# A nanobody against a hemerythrin-like protein

The target is a hemerythrin-like metal-binding protein from Eubacteriales, possibly one domain of it: MFKWNENYRTGIEVVDEQHKKLIDIGAKLEDMLYAGDSLDYYDYIMETINELKDYADYHFTFEEKLMREHDYPELEEHRMEHLYFIKRIDRLAMEDIDSRQVSVISETLDFLARWLFSHILNSDMKYADFLKRKSG

The starting binder is a 120-residue nanobody: QVQLVESGGGMVQPGGSLRLSCAASGFTDGYFESSWVRRAPGKGPEWVSDIGGDNGSIYYADSVKGRFTISRDNAKNTLYLQMNSLKPEDTALYYCVKFTFVGVYFSFSWGQGTQVTVSS

Predicted starting complex, target first:
């Protein structure tokens, strides 16, 4: 599910590299969930969930600054989508995973992956296109 | 495409109650989450409450737990927020937000909001 596709390329190099990094963290977490049920994997799973949260927050803050600096008119709508993603990761990071099945975590990651790619293909492409027209 | 119309806002004294409604029209997928989001003057958006489309899972922000109740009527395509024991800090524009997938694509819809003002 977390896999880079060239269709995700916005054409803004720093944003594309950040998207690749975010996808890599998500893929790392998926690989851990498929590797087994050991307690060692649980600690690494929690660390990787927090890594995903931290990087998403960094990336979204970067994008929002870029949009604000160029007076992107739909910034607030875009920020709501970012806040939704962070909200879902926060809830996952704060839950007692020991009391939950690995399948529940996997389903949440599947949702987050689908959300992320739809967000890139729709919302990120809109602001990227806006910035290109404004600079051209 | 989903259209959302919020209603039920108004002025109320501290300790009072209001019931917000969000009427949805248009096509809705079977998998989505419905939310109330508020924006207080000079502040960013805050996620107040969520209700999941698949299993009815419910979330409340700590600031409203025990005072607010989210519910929905699927037959009427209507989302509700019962707000009790209202405080001045609950003053905000309240938005209904819906999330769904159309095929593989995430769809995000929100309305114009309804104003809630809590003042003595």
């Amino acid at each position: 599910m977390f896999k880079w596709n060239e269709n995700y390329r916005t054409g803004i190099e720093v944003v594309d590299e950040q998207h690749k990094k975010l996808i890599d963290i998500g893929a790392k977490l998926e690989d851990m969930l498929y590797a087994g049920d050991s307690l060692d994997y649980y600690d690494y799973i929690m660390e990787t969930i927090n890594e995903l949260k931290d990087y998403a927050d960094y990336h979204f803050t970067f994008e929002e600054k870029l949009m604000r600096e160029h007076d992107y008119p739909e910034l607030e709508e875009h920020r709501m989508e970012h806040l939704y993603f962070i909200k879902r990761i926060d809830r996952l990071a704060m839950e007692d995973i020991d009391s939950r099945q690995v399948s529940v975590i996997s389903e949440t990651l599947d949702f987050l992956a689908r959300w992320l790619f739809s967000h890139i293909l729709n919302s990120d492409m809109k602001y990227a296109d806006f910035l290109k027209r404004k600079s051209g | 495409q989903v259209q959302l119309v919020e209603s039920g806002g108004g002025m109320v004294q501290p300790g009072g109650s209001l019931r917000l409604s969000c009427a949805a029209s248009g096509f809705t997928d079977g998998y989505f989450e419905s939310s109330w989001v508020r924006r207080a003057p000079g502040k960013g958006p805050e996620w107040v409450s969520d209700i999941g489309g698949d299993n009815g899972s419910i979330y409340y922000a700590d600031s409203v737990k025990g005072r607010f109740t989210i519910s929905r009527d699927n037959a009427k395509n209507t989302l509700y927020l019962q707000m009790n024991s209202l405080k001045p800090e609950d003053t905000a524009l309240y938005y209904c937000v819906k999330f769904t997938f159309v095929g593989v694509y995430f769809s995000f819809s929100w309305g114009q909001g309804t104003q809630v003002t809590v003042s003595s």

The site is helical. The target's Met80, Leu83, Tyr84, Phe111 and Trp115 offer hydrophobic surface, while its Lys87 and Arg91 form a basic patch, met by the binder's Glu33 and Asp50. Numbering is sequential along each chain, not an antibody scheme.

All structures and outcomes here are computed predictions, with no assay behind them. Each trial modifies the best design so far, called the reference.

## CDR3 and the aromatic surface

Trial 1 puts isoleucine in place of both Phe99 and Phe101, and methionine in place of Tyr105. The predicted effect is neutral, and the reference stays. Ile99 still meets target Tyr84, but the other two new residues only graze the target. Binder Phe106 takes over from Tyr31 against target Phe111, perhaps compensating.

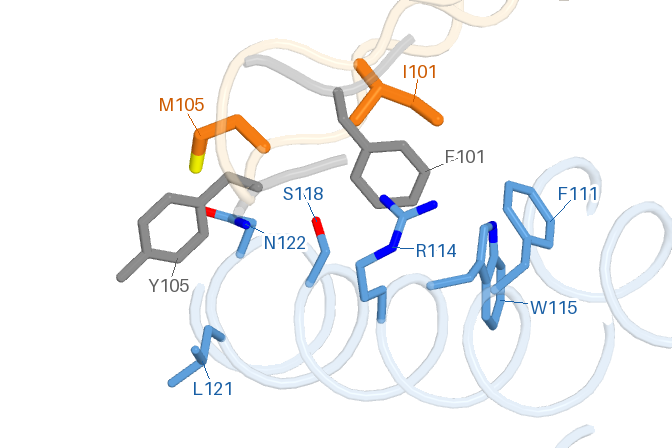
Methionine in place of Tyr105 and isoleucine in place of Phe101 (old gray, new orange), near target Phe111 and Leu121 (blue). Each close-up shows one of several predicted models, with close polar atoms joined by dashes; only those that persist from model to model count as bonds in the text.

Trial 2 puts tyrosine in place of both Glu33 and Ser35, and lysine in place of Phe99. It scores far below the reference, with no reliable pose. Glu33's salt bridge to target Lys87 and hydrogen bond to Tyr84 are plausible losses, and Lys99 may bring charge into a nonpolar contact.

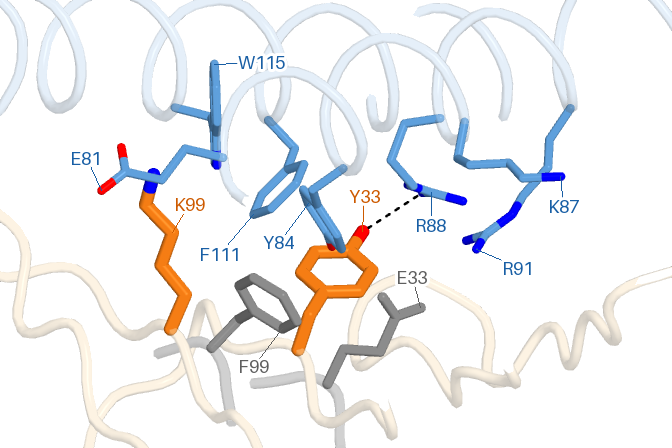
Tyrosine in place of Glu33 and lysine in place of Phe99, near target Tyr84 and Lys87.

Trial 3 has tryptophan in place of Phe101, arginine in place of Tyr105 and leucine in place of Phe108. The predicted effect is positive, and all three enter the reference. Trp101's broader ring adds target Trp115 to Phe111 and Arg114. Leu108 adds target Tyr84 to Met80 and Glu81, and Arg105 trades target Leu121 for a hydrogen bond to Asn122. Fuller packing may explain the gain, though no change is isolated.

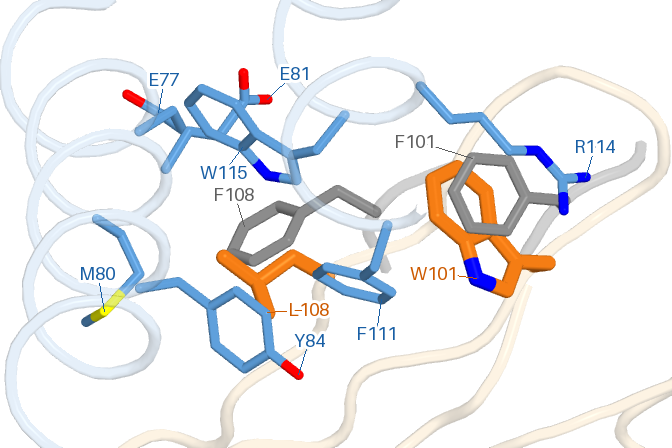
Tryptophan in place of Phe101 and leucine in place of Phe108, near target Met80, Tyr84 and Trp115.

## The basic patch and neighboring rings

Trial 4 places arginine in place of Tyr59, glutamate in place of Gly103 and phenylalanine in place of Leu108. The predicted effect is strongly negative. Arg59 sits close to target Arg91, suggesting repulsion, and Gly103's backbone hydrogen bond to target Arg114 disappears. The pose shifts, and Phe108 misses target Tyr84.

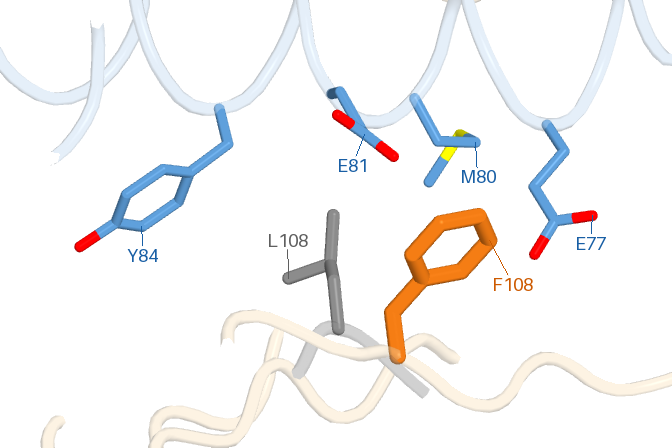
Phenylalanine in place of Leu108, near target Glu77, Met80 and Tyr84.

With glycine in place of Ser35, isoleucine in place of Tyr59 and tryptophan in place of Phe99, trial 5 scores below the reference. Ile59 keeps target Arg91, and Gly35 gives up only a marginal contact. Trp99 retains target Tyr84 but loses Phe111 and Trp115 as the pose moves, so it may be too bulky.

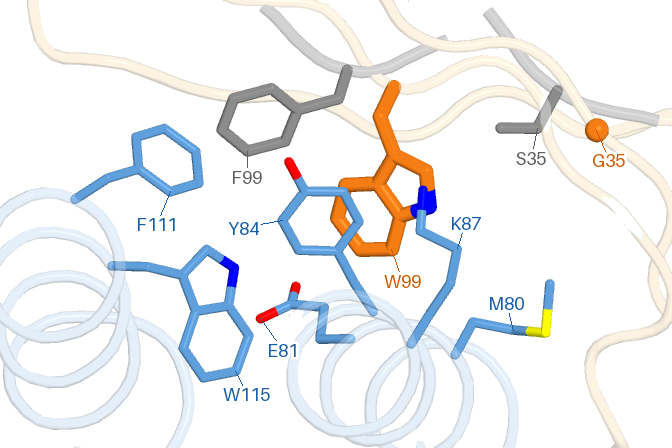
Tryptophan in place of Phe99 and glycine in place of Ser35, near target Tyr84 and Lys87.

Trial 6 uses isoleucine in place of Glu33, glutamine in place of Tyr59 and asparagine in place of Phe106. It scores far below the reference and cannot be placed confidently. Isoleucine cannot pair with target Lys87, and small, polar asparagine probably cannot replace a ring spanning target Glu81, Trp115, Ser118 and His119.

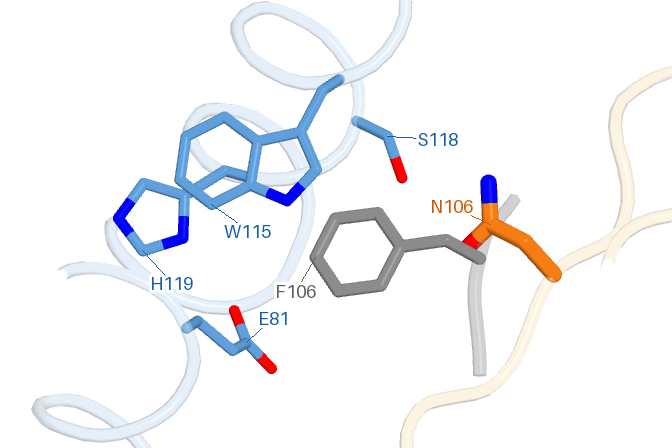
Asparagine in place of Phe106, overlaid on the reference pose near target Trp115 and Ser118.

Trial 7 brings methionine in place of Phe99, tyrosine in place of Phe106 and phenylalanine in place of Leu108. The predicted effect is strongly negative. Of Phe106's partners, Tyr106 keeps only target Trp115, hinting that the added hydroxyl fits poorly. The other changes may share the blame: Met99 loses target Phe111, and Phe108 exchanges target Met80 for Trp115.

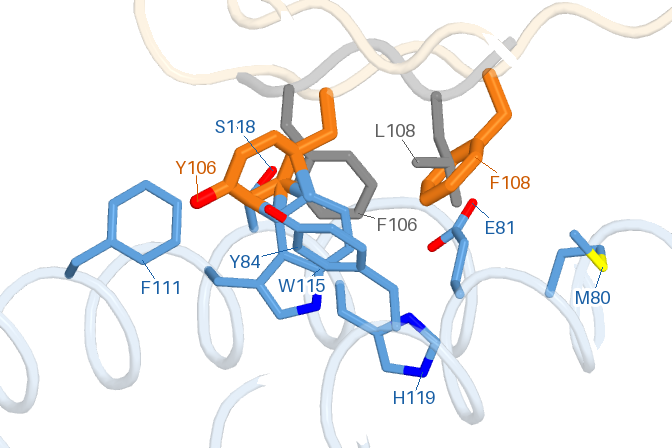
Tyrosine in place of Phe106 and phenylalanine in place of Leu108, near target Glu81 and Trp115.

Trial 8, with tryptophan in place of Asp50, glutamate in place of Trp101 and glutamine in place of Phe106, scores far below the reference. No dependable pose emerges. The likely costs are Asp50's salt bridges to target Lys87 and Arg91, and the rings that covered target Trp115.

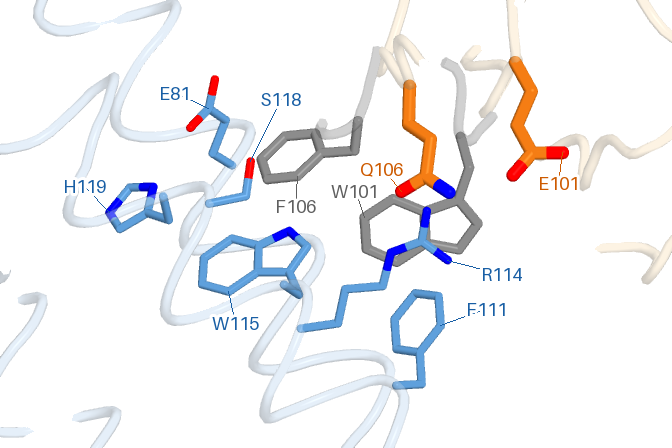
Glutamine in place of Phe106 and glutamate in place of Trp101, overlaid on the reference pose near target Phe111 and Trp115.

## Around target Tyr84 and Trp115

Trial 9 puts alanine in place of Phe99, threonine in place of Gly103 and tyrosine in place of Arg105. It scores above the reference, and all three changes carry forward. Ala99 only brushes target Tyr84, which binder Phe106 now reaches, perhaps using the vacated room. Tyr105 lies against target Ser118 and Asn122. The former hydrogen bonds from positions 103 and 105 are gone, so contacts explain the gain only partly.

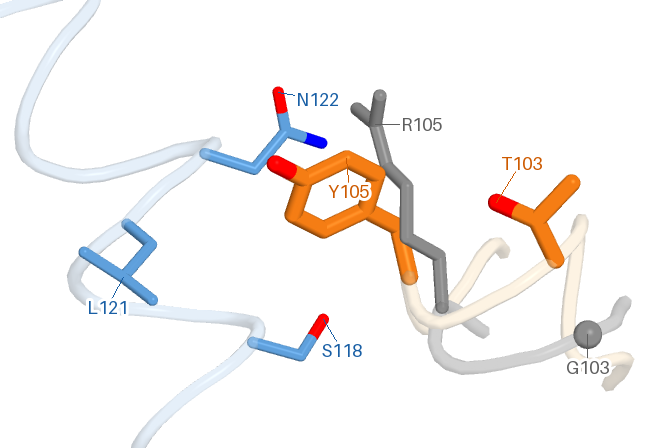
Tyrosine in place of Arg105 and threonine in place of Gly103, near target Ser118 and Asn122.

Trial 10 has tryptophan in place of Ser35, isoleucine in place of Trp101 and aspartate in place of Leu108. The predicted effect is strongly negative, and the pose is uncertain. Aspartate would face target Met80 and the like-charged Glu81, isoleucine offers less surface than Trp101, and Trp35 may crowd the interface.

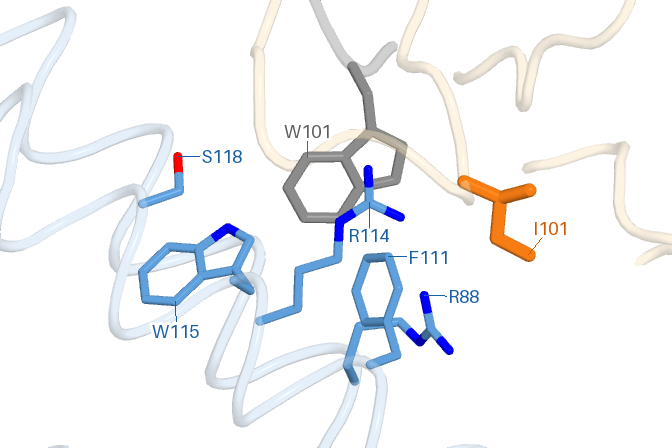
Isoleucine in place of Trp101, overlaid on the reference pose near target Phe111, Arg114 and Trp115.

With tryptophan in place of Glu33, glutamate in place of Ser35 and arginine in place of Phe106, trial 11 scores far below the reference. It has no convincing pose. Glu33 had bridged to target Lys87 and Arg91, and an acid at 35 apparently cannot offset losing both that pairing and the Phe106 ring.

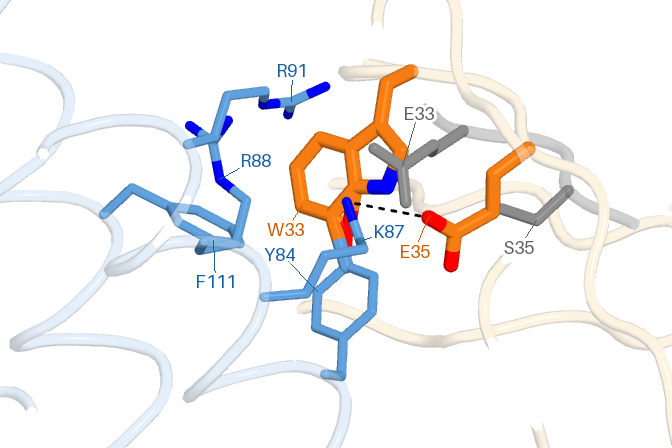
Tryptophan in place of Glu33 and glutamate in place of Ser35, near target Lys87 and Arg91.

Trial 12 introduces threonine in place of Ile58, phenylalanine in place of Trp101 and arginine in place of Tyr105. The predicted effect is negative. Position 58 stays off the target, and Phe101 keeps tryptophan's partners while adding target Ser118. Arg105 hydrogen-bonds to target Asn122 but loses tyrosine's packing. Reduced aromatic surface is a possible cause.

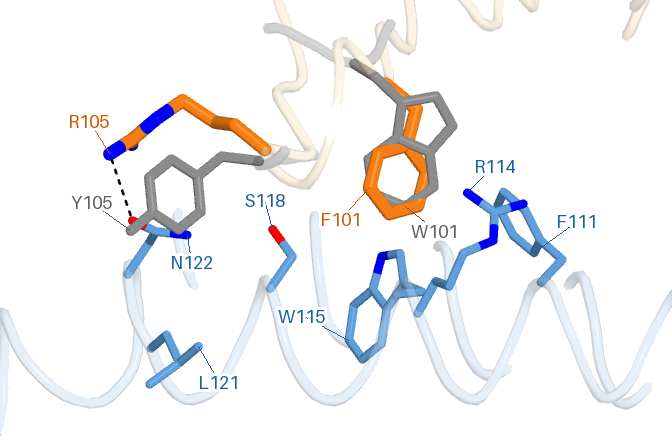
Phenylalanine in place of Trp101 and arginine in place of Tyr105, near target Trp115 and Asn122.

Trial 13 uses valine in place of Ala99, methionine in place of Phe106 and tyrosine in place of Leu108. It scores far below the reference. Val99 meets target Tyr84 and Tyr108 hydrogen-bonds to target Trp115, but binder Trp101 loses that tryptophan, and Met106 lacks the backbone hydrogen bond to target Ser118. These mixed shifts do not readily explain so large a drop.

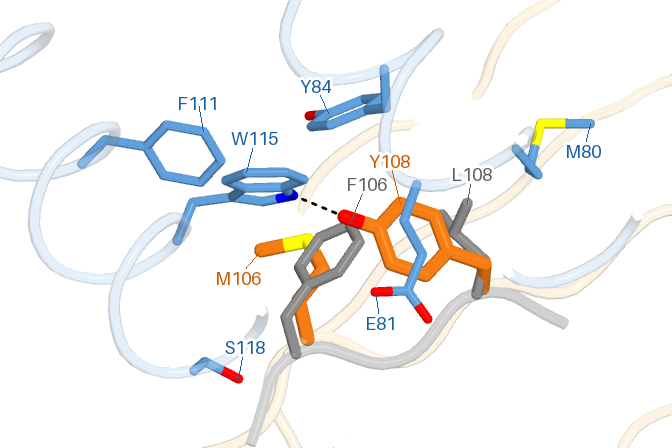
Methionine in place of Phe106 and tyrosine in place of Leu108, near target Tyr84 and Trp115.

## The loops and framework contacts

Trial 14 puts serine in place of Asp29, aspartate in place of Ser34 and arginine in place of Tyr105. The predicted effect is negative. Neither CDR1 position holds a target contact before or after, and Arg105 merely skims target Ser118. The framework also loses packing on target Met80 and the salt bridge from Arg39 to target Glu76, possibly indirect effects.

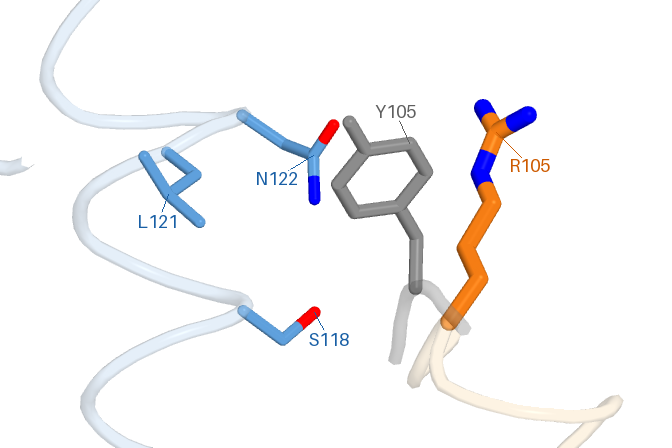
Arginine in place of Tyr105, near target Ser118 and Asn122.

Trial 15, with asparagine in place of Phe32, phenylalanine in place of Tyr59 and proline in place of Phe106, scores far below the reference. Asn32 loses target Phe111, and Phe59 moves from target Arg91 to Met94. Pro106 retains only target Trp115; proline restricts the backbone and lacks an amide hydrogen, so it may distort the loop.

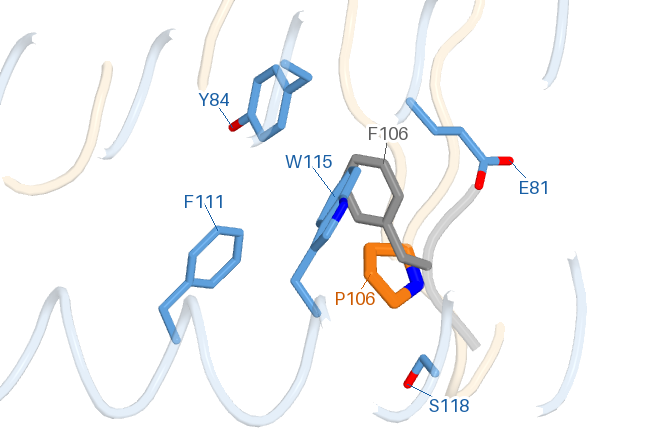
Proline in place of Phe106, near target Tyr84, Trp115 and Ser118.

Trial 16 has alanine in place of Asp50, threonine in place of Tyr105 and tyrosine in place of Phe106. The predicted effect is strongly negative, with no trustworthy pose. Alanine cannot pair with the target's basic patch, and the CDR3 changes may disturb packing around target Trp115 and Ser118.

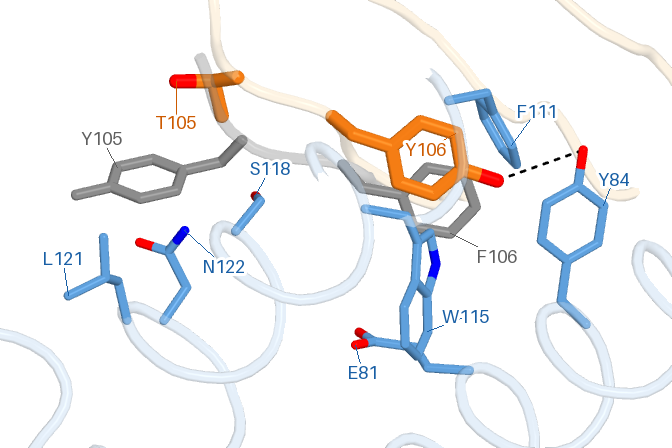
Tyrosine in place of Phe106 and threonine in place of Tyr105, near target Trp115 and Asn122.

Trial 17 brings glutamine in place of Thr103, serine in place of Val104 and tryptophan in place of Leu108. It scores far below the reference. Positions 103 and 104 surrender only faint contacts. Trp108 loses target Met80, while binder Pro45 and Trp110 lose target Leu83 and Glu77 respectively, suggesting that the large ring displaces the framework.

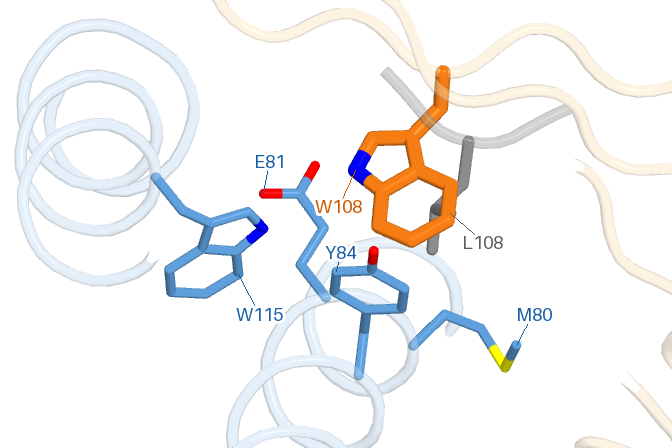
Tryptophan in place of Leu108, near target Met80, Glu81 and Tyr84.

Trial 18 puts threonine in place of Ser35, asparagine in place of Asp50 and phenylalanine in place of Tyr59. The predicted effect is strongly negative, and the pose is unresolved. All three roughly preserve shape, so the likeliest cause is losing Asp50's charge opposite target Lys87 and Arg91, though that change is not tested alone.

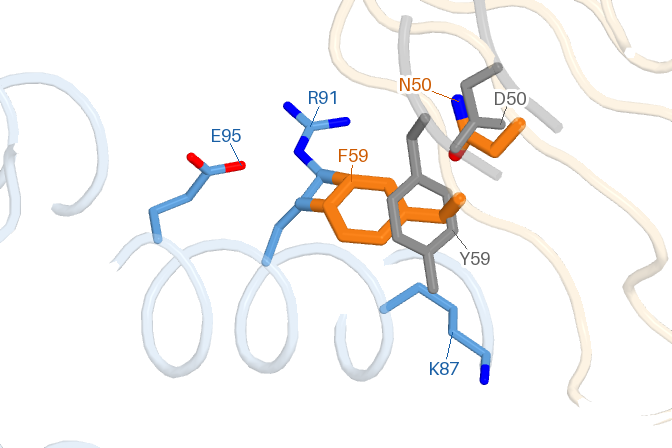
Phenylalanine in place of Tyr59 and asparagine in place of Asp50, near target Lys87 and Arg91.

## The whole interface

The best design comes from trial 9: QVQLVESGGGMVQPGGSLRLSCAASGFTDGYFESSWVRRAPGKGPEWVSDIGGDNGSIYYADSVKGRFTISRDNAKNTLYLQMNSLKPEDTALYYCVKATWVTVYFSLSWGQGTQVTVSS

It scores far above the start, with moderate confidence in its predicted interface. It carries Ala99, Trp101, Thr103 and Leu108, with position 105 back to its original tyrosine.

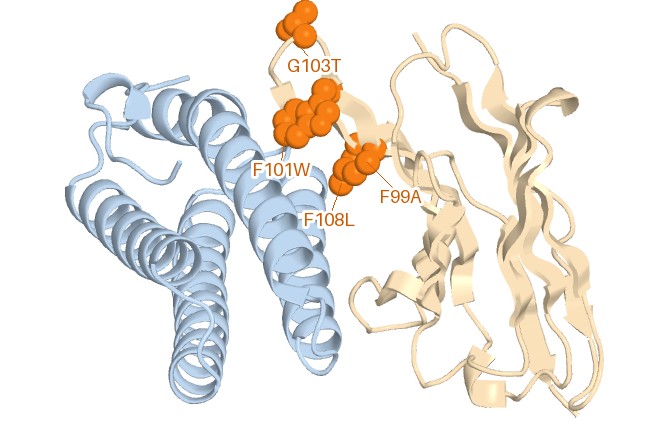
The final complex, with the target pale blue, the binder pale orange and side chains that differ from the start as orange spheres.

Because changes come in groups, each position's preference is an inference. The predictions favor acids at binder positions 33 and 50, facing target Lys87 and Arg91, with Tyr59 alongside. In CDR3 they favor Trp101 and Phe106 around target Trp115, Tyr105 against target Ser118 and Asn122, a compact Leu108 on target Met80 and Tyr84, and, in this setting, a small residue at 99. The framework's Val37, Pro45, Trp47 and Trp110 add hydrophobic packing, and its Arg39 pairs with target Glu76.

The predictions disfavor removing either acid, replacing Phe106 even with tyrosine, putting large rings or an acid at 108, and setting a positive charge beside target Arg91.